# Exploring substitutions in a minibinder against a BolA protein

The target is a bacterial BolA family transcriptional regulator.

Target sequence: MPVSAQQIETRLREVLDPVVLAVQDDSHLHAGHAGAREGRHFSVHVVSQRFHGLSRLARHRLVYDALAPLIPQGIHALALRTQAPDET

Starting binder sequence: DPYIMTLDADELDTMEDVIKSIEIHLKYIPRYIMLEGIPVSVFLVTFKGKKYLLIVKRDKNGKVTVLKKIDLN

The two are predicted to dock like this:
């Protein structure tokens, strides 16, 4: 079963307790018009107090670690926007 | 191309952070091809609004070395 935006949303809510979460499947935007899919691409905007005081790299590590069970199921690219609530 | 991985690194601060993000990516998605006898990974990277093709080598400890950086802008 291929990975879905909903599975990513569920996992991120469990681990990061976000105040804002938006996950979009943009695989269509990265697939060549010749019909070849290059893999599943997701855009994730996540606002979580767990990011407070962390570098952007550390925030990205937390997102990857949270999604670790799903990544092998077909996540090929993540476009991340990571914020603490006081940065919105 | 199924062998080119994509990394959106626009919000990262330095190229060193980009390389560390590639190390994180390859920990979970280890994908490489043989280029002239060398196993390499290929990333299409967006960083500070610019696009790069990074050809990298990963050692057995997971440390990433950039073999070639191609400016695509």

All structures and binding changes described here are computed predictions, not laboratory measurements.

## What happens with lysine in place of the binder's Glu11 and aspartate in place of its Gly37?

Predicted affinity falls sharply. In the starting binder, the loop residue Glu11 lies against the target's Arg56, His60 and Arg81, and hydrogen bonds to target His60 and Thr82, including the latter's backbone. The mutant cannot be placed reliably on the target.

A positive lysine plausibly suits this arginine-rich patch poorly, although Gly37, which has no lasting target contact, changes too. The starting binder remains the parent sequence, the best design so far and the basis of the next mutant.

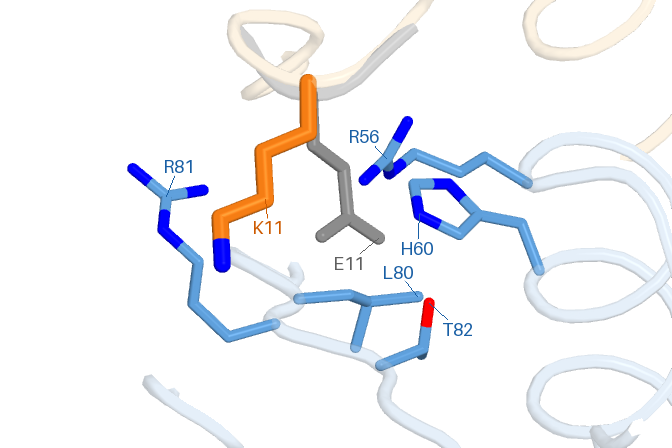
Lysine (orange) in place of binder Glu11 (gray), overlaid on the parent's pose, with target Arg56, His60, Arg81 and Thr82 in blue. Throughout, dashed lines are the polar contacts of just the one model drawn; the text follows the consensus of the predictions, so the two can differ.

## What about glutamine in place of Asp10 and threonine in place of Glu11?

This pair is predicted to weaken binding, and no dependable binding arrangement emerges. Binder Asp10 has no regular partner on the target, so suspicion falls on position 11. Threonine is uncharged and probably too short to reproduce glutamate's hydrogen bonds.

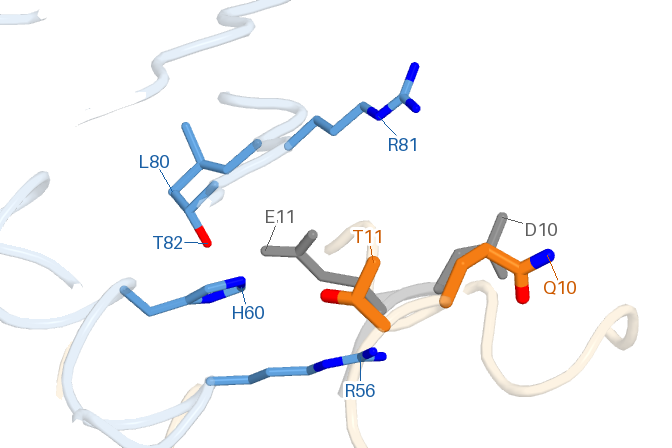
Threonine in place of binder Glu11 and glutamine in place of Asp10, with target Arg56, His60, Arg81 and Thr82.

## How do glutamine in place of Glu11 and tryptophan in place of Asp13 fare?

The calculation disfavors the mutant and leaves its placement uncertain. Glutamine keeps glutamate's shape without its charge, while tryptophan cannot make the salt bridge between binder Asp13 and target Arg56. Removing two acids beside that arginine is a likely cause, but their contributions cannot be separated.

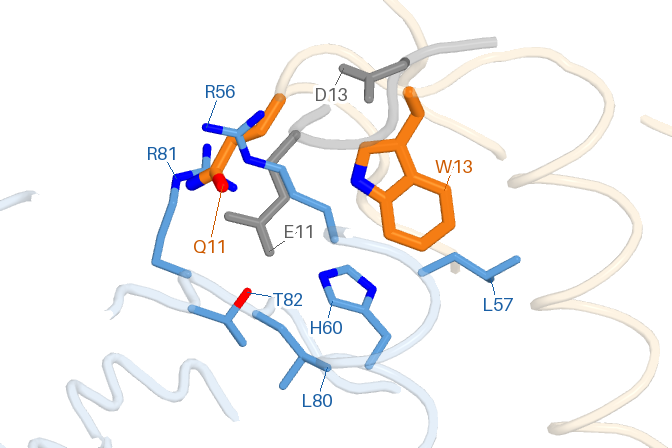
Glutamine in place of binder Glu11 and tryptophan in place of Asp13, overlaid on the parent's pose, with target Arg56, Leu57, His60 and Arg81.

## What does aspartate in place of both Ile24 and Ile29 do?

Predicted affinity falls. In the parent sequence, Ile24 on the binder's helix rests against target Arg61 and Tyr64, and Ile29 in the following loop meets target Ile71. The mutant has no trustworthy docked structure, perhaps because short, charged side chains cover these largely nonpolar surfaces poorly.

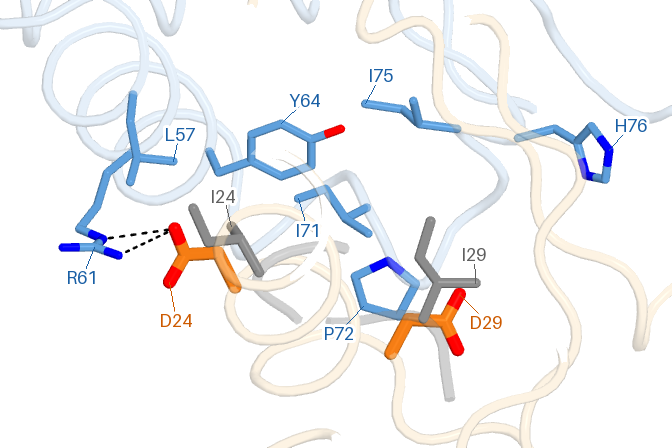
Aspartate in place of binder Ile24 and Ile29, with target Arg61, Tyr64 and Ile71.

## What follows from glycine in place of Asp1 and arginine in place of Ile29?

Predicted affinity rises substantially. Binder Arg29 keeps the contact with target Ile71 and adds hydrogen bonds to the backbone of target Glu38 and Ile75. Arginine suits both jobs, having a hydrocarbon stem and a tip that donates hydrogen bonds. Elsewhere, binder Thr6 gains a hydrogen bond to target His76, and binder Tyr28 settles against target Asp65.

Position 1 only grazes target Glu38 before and after, so arginine is the likelier contributor, though it is not tested alone. Both substitutions enter the parent sequence.

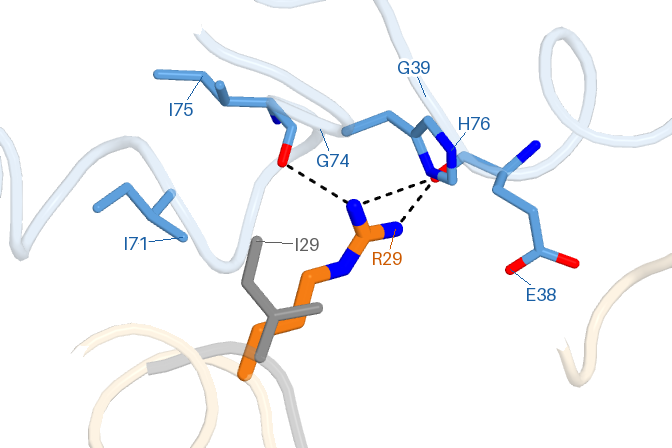
Arginine in place of binder Ile29, with target Glu38, Ile71, Ile75 and His76.

## What about leucine in place of Glu11 and methionine in place of Leu12?

This mutant is predicted to bind much more weakly. Leu11 retains a backbone hydrogen bond to target Arg56 and contact with target Arg81, but its nonpolar side chain loses the hydrogen bonds to target His60 and Thr82. Met12 still meets target His60 but lets go of Arg56, and binder Arg29 slips away from target Ile71. The lost hydrogen bonds offer an explanation consistent with the other mutants at position 11.

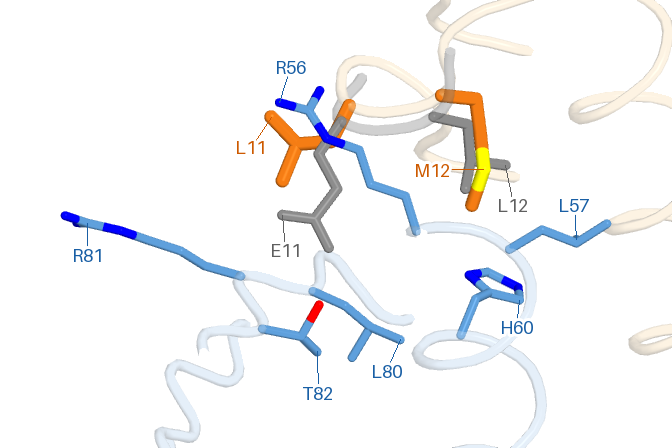
Leucine in place of binder Glu11 and methionine in place of Leu12, with target Arg56, His60, Arg81 and Thr82.

## How does leucine in place of Ser21 fare?

The substitution is expected to enhance affinity. Serine at this helix position only brushes target Leu57, whereas leucine reaches target Tyr64. It probably extends the nonpolar surface that binder Ile24 and Tyr28 already present to that ring. Leu21 joins the parent sequence.

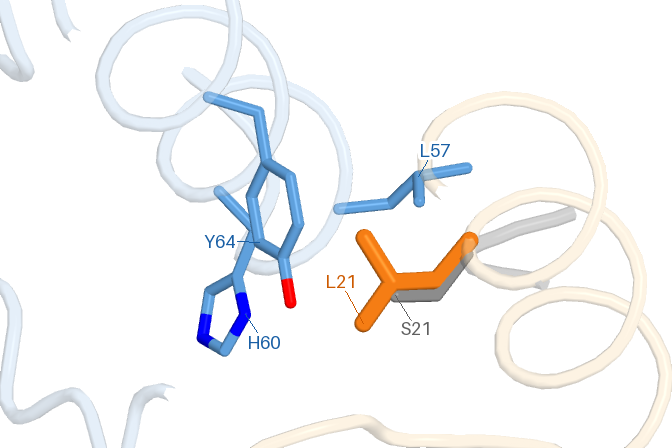
Leucine in place of binder Ser21, with target Leu57, His60 and Tyr64.

## What does threonine in place of Met5 do?

Predicted affinity is essentially unchanged. Either side chain on this binder strand makes only glancing contact with target His76, so little seems to be at stake. The parent sequence keeps Met5.

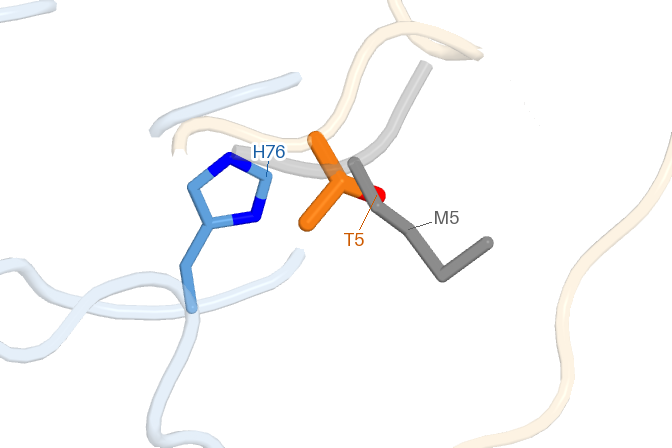
Threonine in place of binder Met5, with target His76.

## What happens with lysine in place of Asp8?

The calculation shows no clear preference. Binder Asp8 sits against Ala79 on a target strand, and the longer lysine also reaches target Ala77 and Leu78. The broader contact and reversed charge bring no evident benefit, so Asp8 stays.

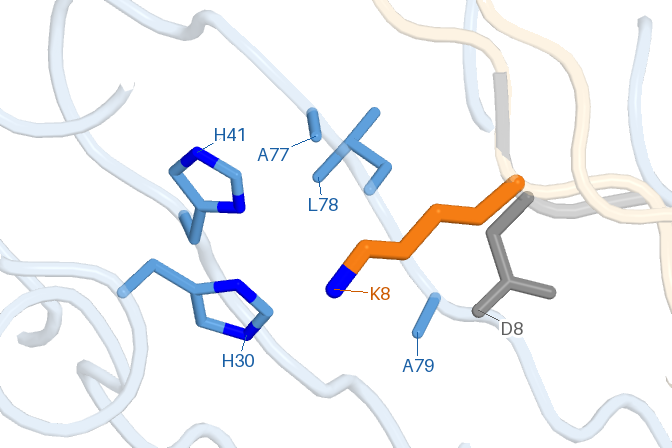
Lysine in place of binder Asp8, with target Ala77, Leu78 and Ala79.

## What about asparagine in place of Gly1 and aspartate in place of Tyr28?

Together they are expected to reduce affinity greatly. Binder Tyr28 lies across target Tyr64, Asp65, Ala68 and Ile71 and hydrogen bonds to Asp65, whereas aspartate merely skims Ile71. Position 1 has no persistent contact in either design. The likely cost is therefore the missing ring, perhaps compounded by a new negative charge near target Asp65.

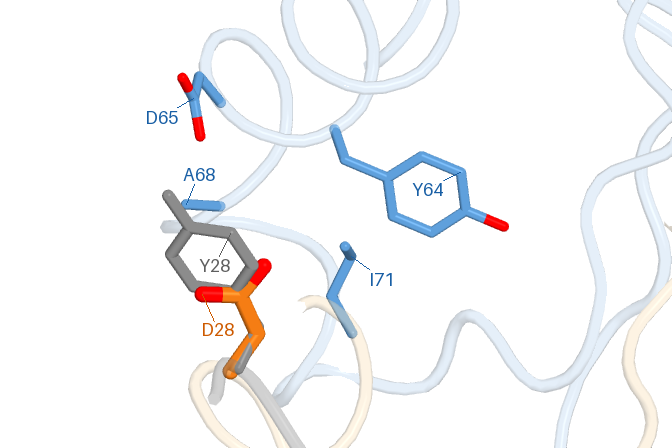
Aspartate in place of binder Tyr28, with target Tyr64, Asp65, Ala68 and Ile71.

## How do histidine in place of Ile4 and tryptophan in place of Ile24 fare?

The pair is strongly disfavored by the calculation. Trp24 keeps contact with target Arg61 but trades Tyr64 for Leu57, and binder Tyr28 no longer rests against target Asp65. Position 4 loses only a faint contact with target His76, which suggests that tryptophan's bulk is the main problem.

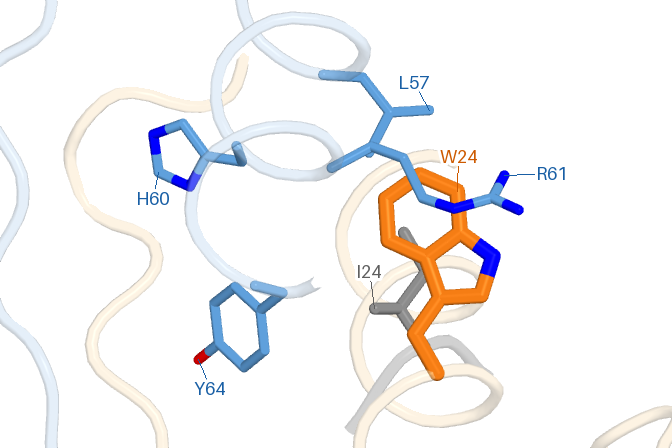
Tryptophan in place of binder Ile24, with target Leu57, Arg61 and Tyr64.

## What follows from glutamate in place of Asp13 and aspartate in place of Ile24?

Predicted affinity falls steeply. New salt bridges do form, from binder Glu13 to target Arg56 and from binder Asp24 to target Arg61. However, position 24 loses target Tyr64, and packing is also lost between binder Glu11 and target Arg56 and between binder Tyr28 and target Asp65. The added charge pairs apparently cannot make up for a looser fit.

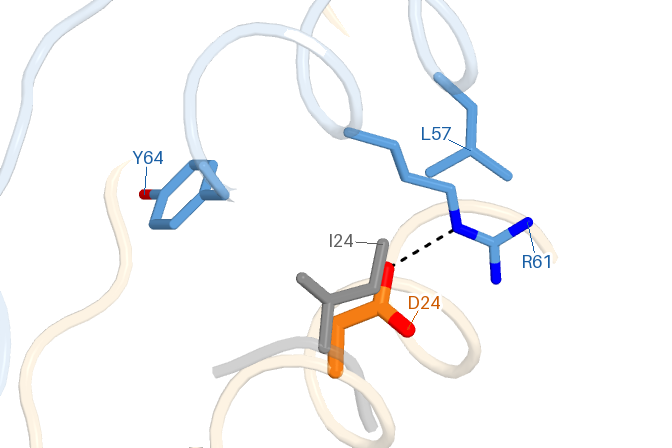
Aspartate in place of binder Ile24, with target Leu57, Arg61 and Tyr64.

## What does tyrosine in place of Leu7 do?

It is predicted to weaken binding considerably. Leu7, on a binder strand, hardly reaches target Tyr64. The larger tyrosine makes full contact, but binder Tyr28 loses its own contact with that ring. Binder Leu12 also leaves target Leu57, and binder Lys27 ends up near the similarly charged target Arg61. The new ring seems to disturb the surrounding interface.

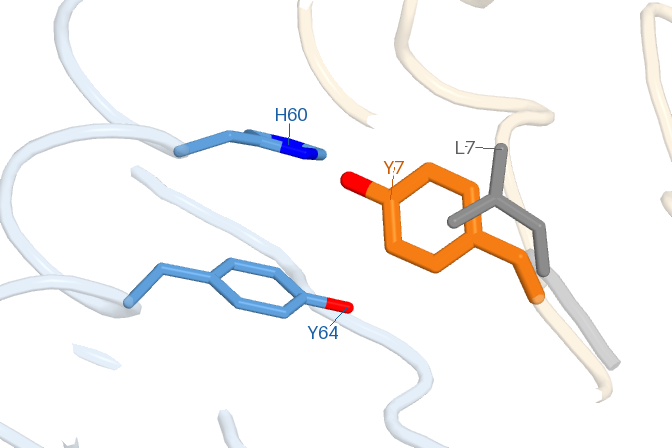
Tyrosine in place of binder Leu7, with target His60 and Tyr64.

## How does phenylalanine in place of Lys20 fare?

The mutant is predicted to bind more weakly. Both side chains lean on target Leu57 from the binder's helix, so the contacts do not explain the difference.

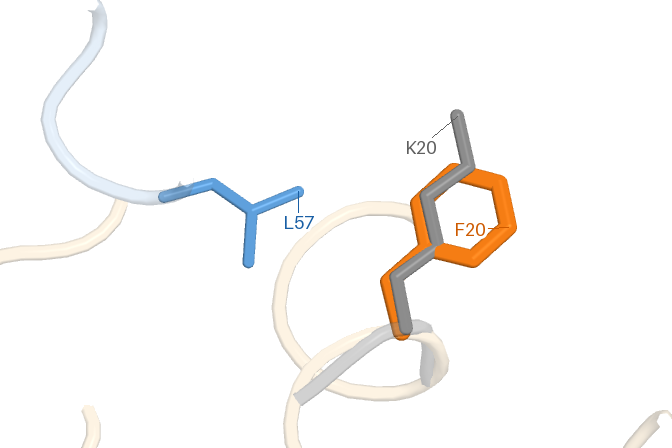
Phenylalanine in place of binder Lys20, with target Leu57.

## What about leucine in place of Ile24 and phenylalanine in place of Arg29?

A large drop in affinity is predicted. Leu24 keeps isoleucine's target partners, Arg61 and Tyr64. Phe29 touches target Tyr64, Ile71, Ile75 and His76 but cannot make arginine's hydrogen bonds to the target backbone.

Elsewhere, binder Leu21 gains contact with target Leu57, and binder His25 hydrogen bonds to target Tyr64. Against that, binder Thr6 loses its links to target His76 and Ala77, and binder Leu12 leaves target His60. The lost hydrogen bonds may outweigh the gains, though leucine's different shape could contribute too.

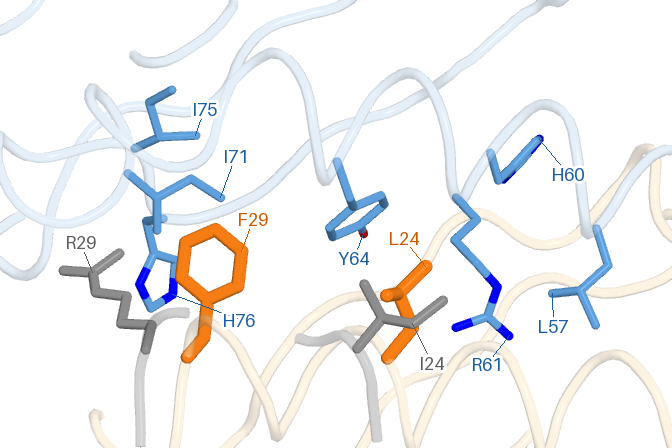
Phenylalanine in place of binder Arg29 and leucine in place of Ile24, with target Arg61, Tyr64, Ile71, Ile75 and His76.

## What happens with histidine in place of Pro2?

Predicted affinity holds about level. Binder Pro2 has no consistent target contact, while histidine lies against target Glu38 and hydrogen bonds to it through its own backbone. Contacts so near a chain end may be too mobile to add much. The parent sequence keeps Pro2.

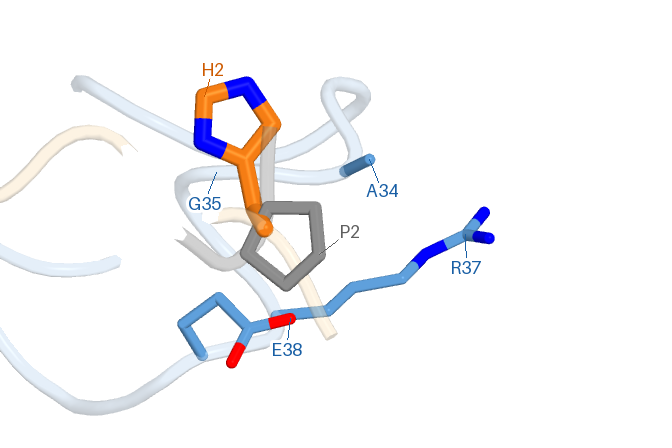
Histidine in place of binder Pro2, with target Ala34, Gly35, Arg37 and Glu38.

## The resulting design

The best design overall has glycine in place of Asp1, leucine in place of Ser21 and arginine in place of Ile29. It is predicted to bind much more tightly than the starting binder, and its interface is modelled with confidence.

Final binder sequence: GPYIMTLDADELDTMEDVIKLIEIHLKYRPRYIMLEGIPVSVFLVTFKGKKYLLIVKRDKNGKVTVLKKIDLN

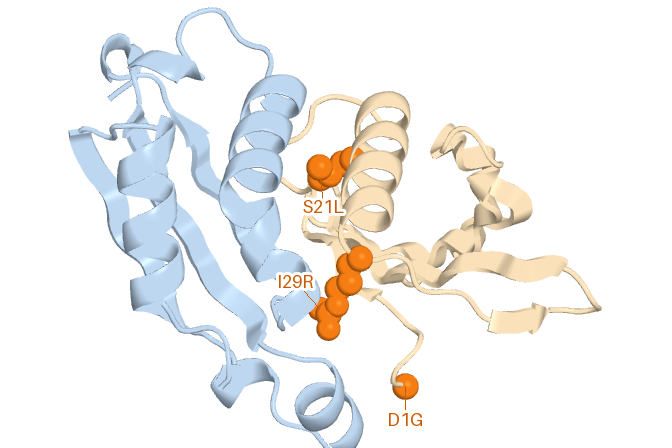
The final complex, with the target pale blue, the binder pale orange and the side chains that differ from the start as orange spheres.

## What this target wants from a binder

At the target patch formed by Arg56, His60, Arg81 and Thr82, the predictions favor glutamate at binder position 11, with Leu12 beside it. Every mutant lacking this acid is disfavored, although each carries a second substitution.

Around target Tyr64, they favor medium-sized nonpolar side chains, binder Leu21 and Ile24, together with Tyr28, which supplies both a ring and a hydrogen bond to target Asp65. At binder position 29 they point to arginine, which can touch target Ile71 while hydrogen bonding to the backbone of Glu38 and Ile75.

The predictions argue against aspartate at binder positions 24, 28 and 29 and against the aromatic residues tried at 7, 20, 24 and 29, though only those at 7 and 20 are tested alone. The substitutions at 2, 5 and 8 make little difference. Extra contacts alone do not ensure higher predicted affinity, especially when they displace existing ones.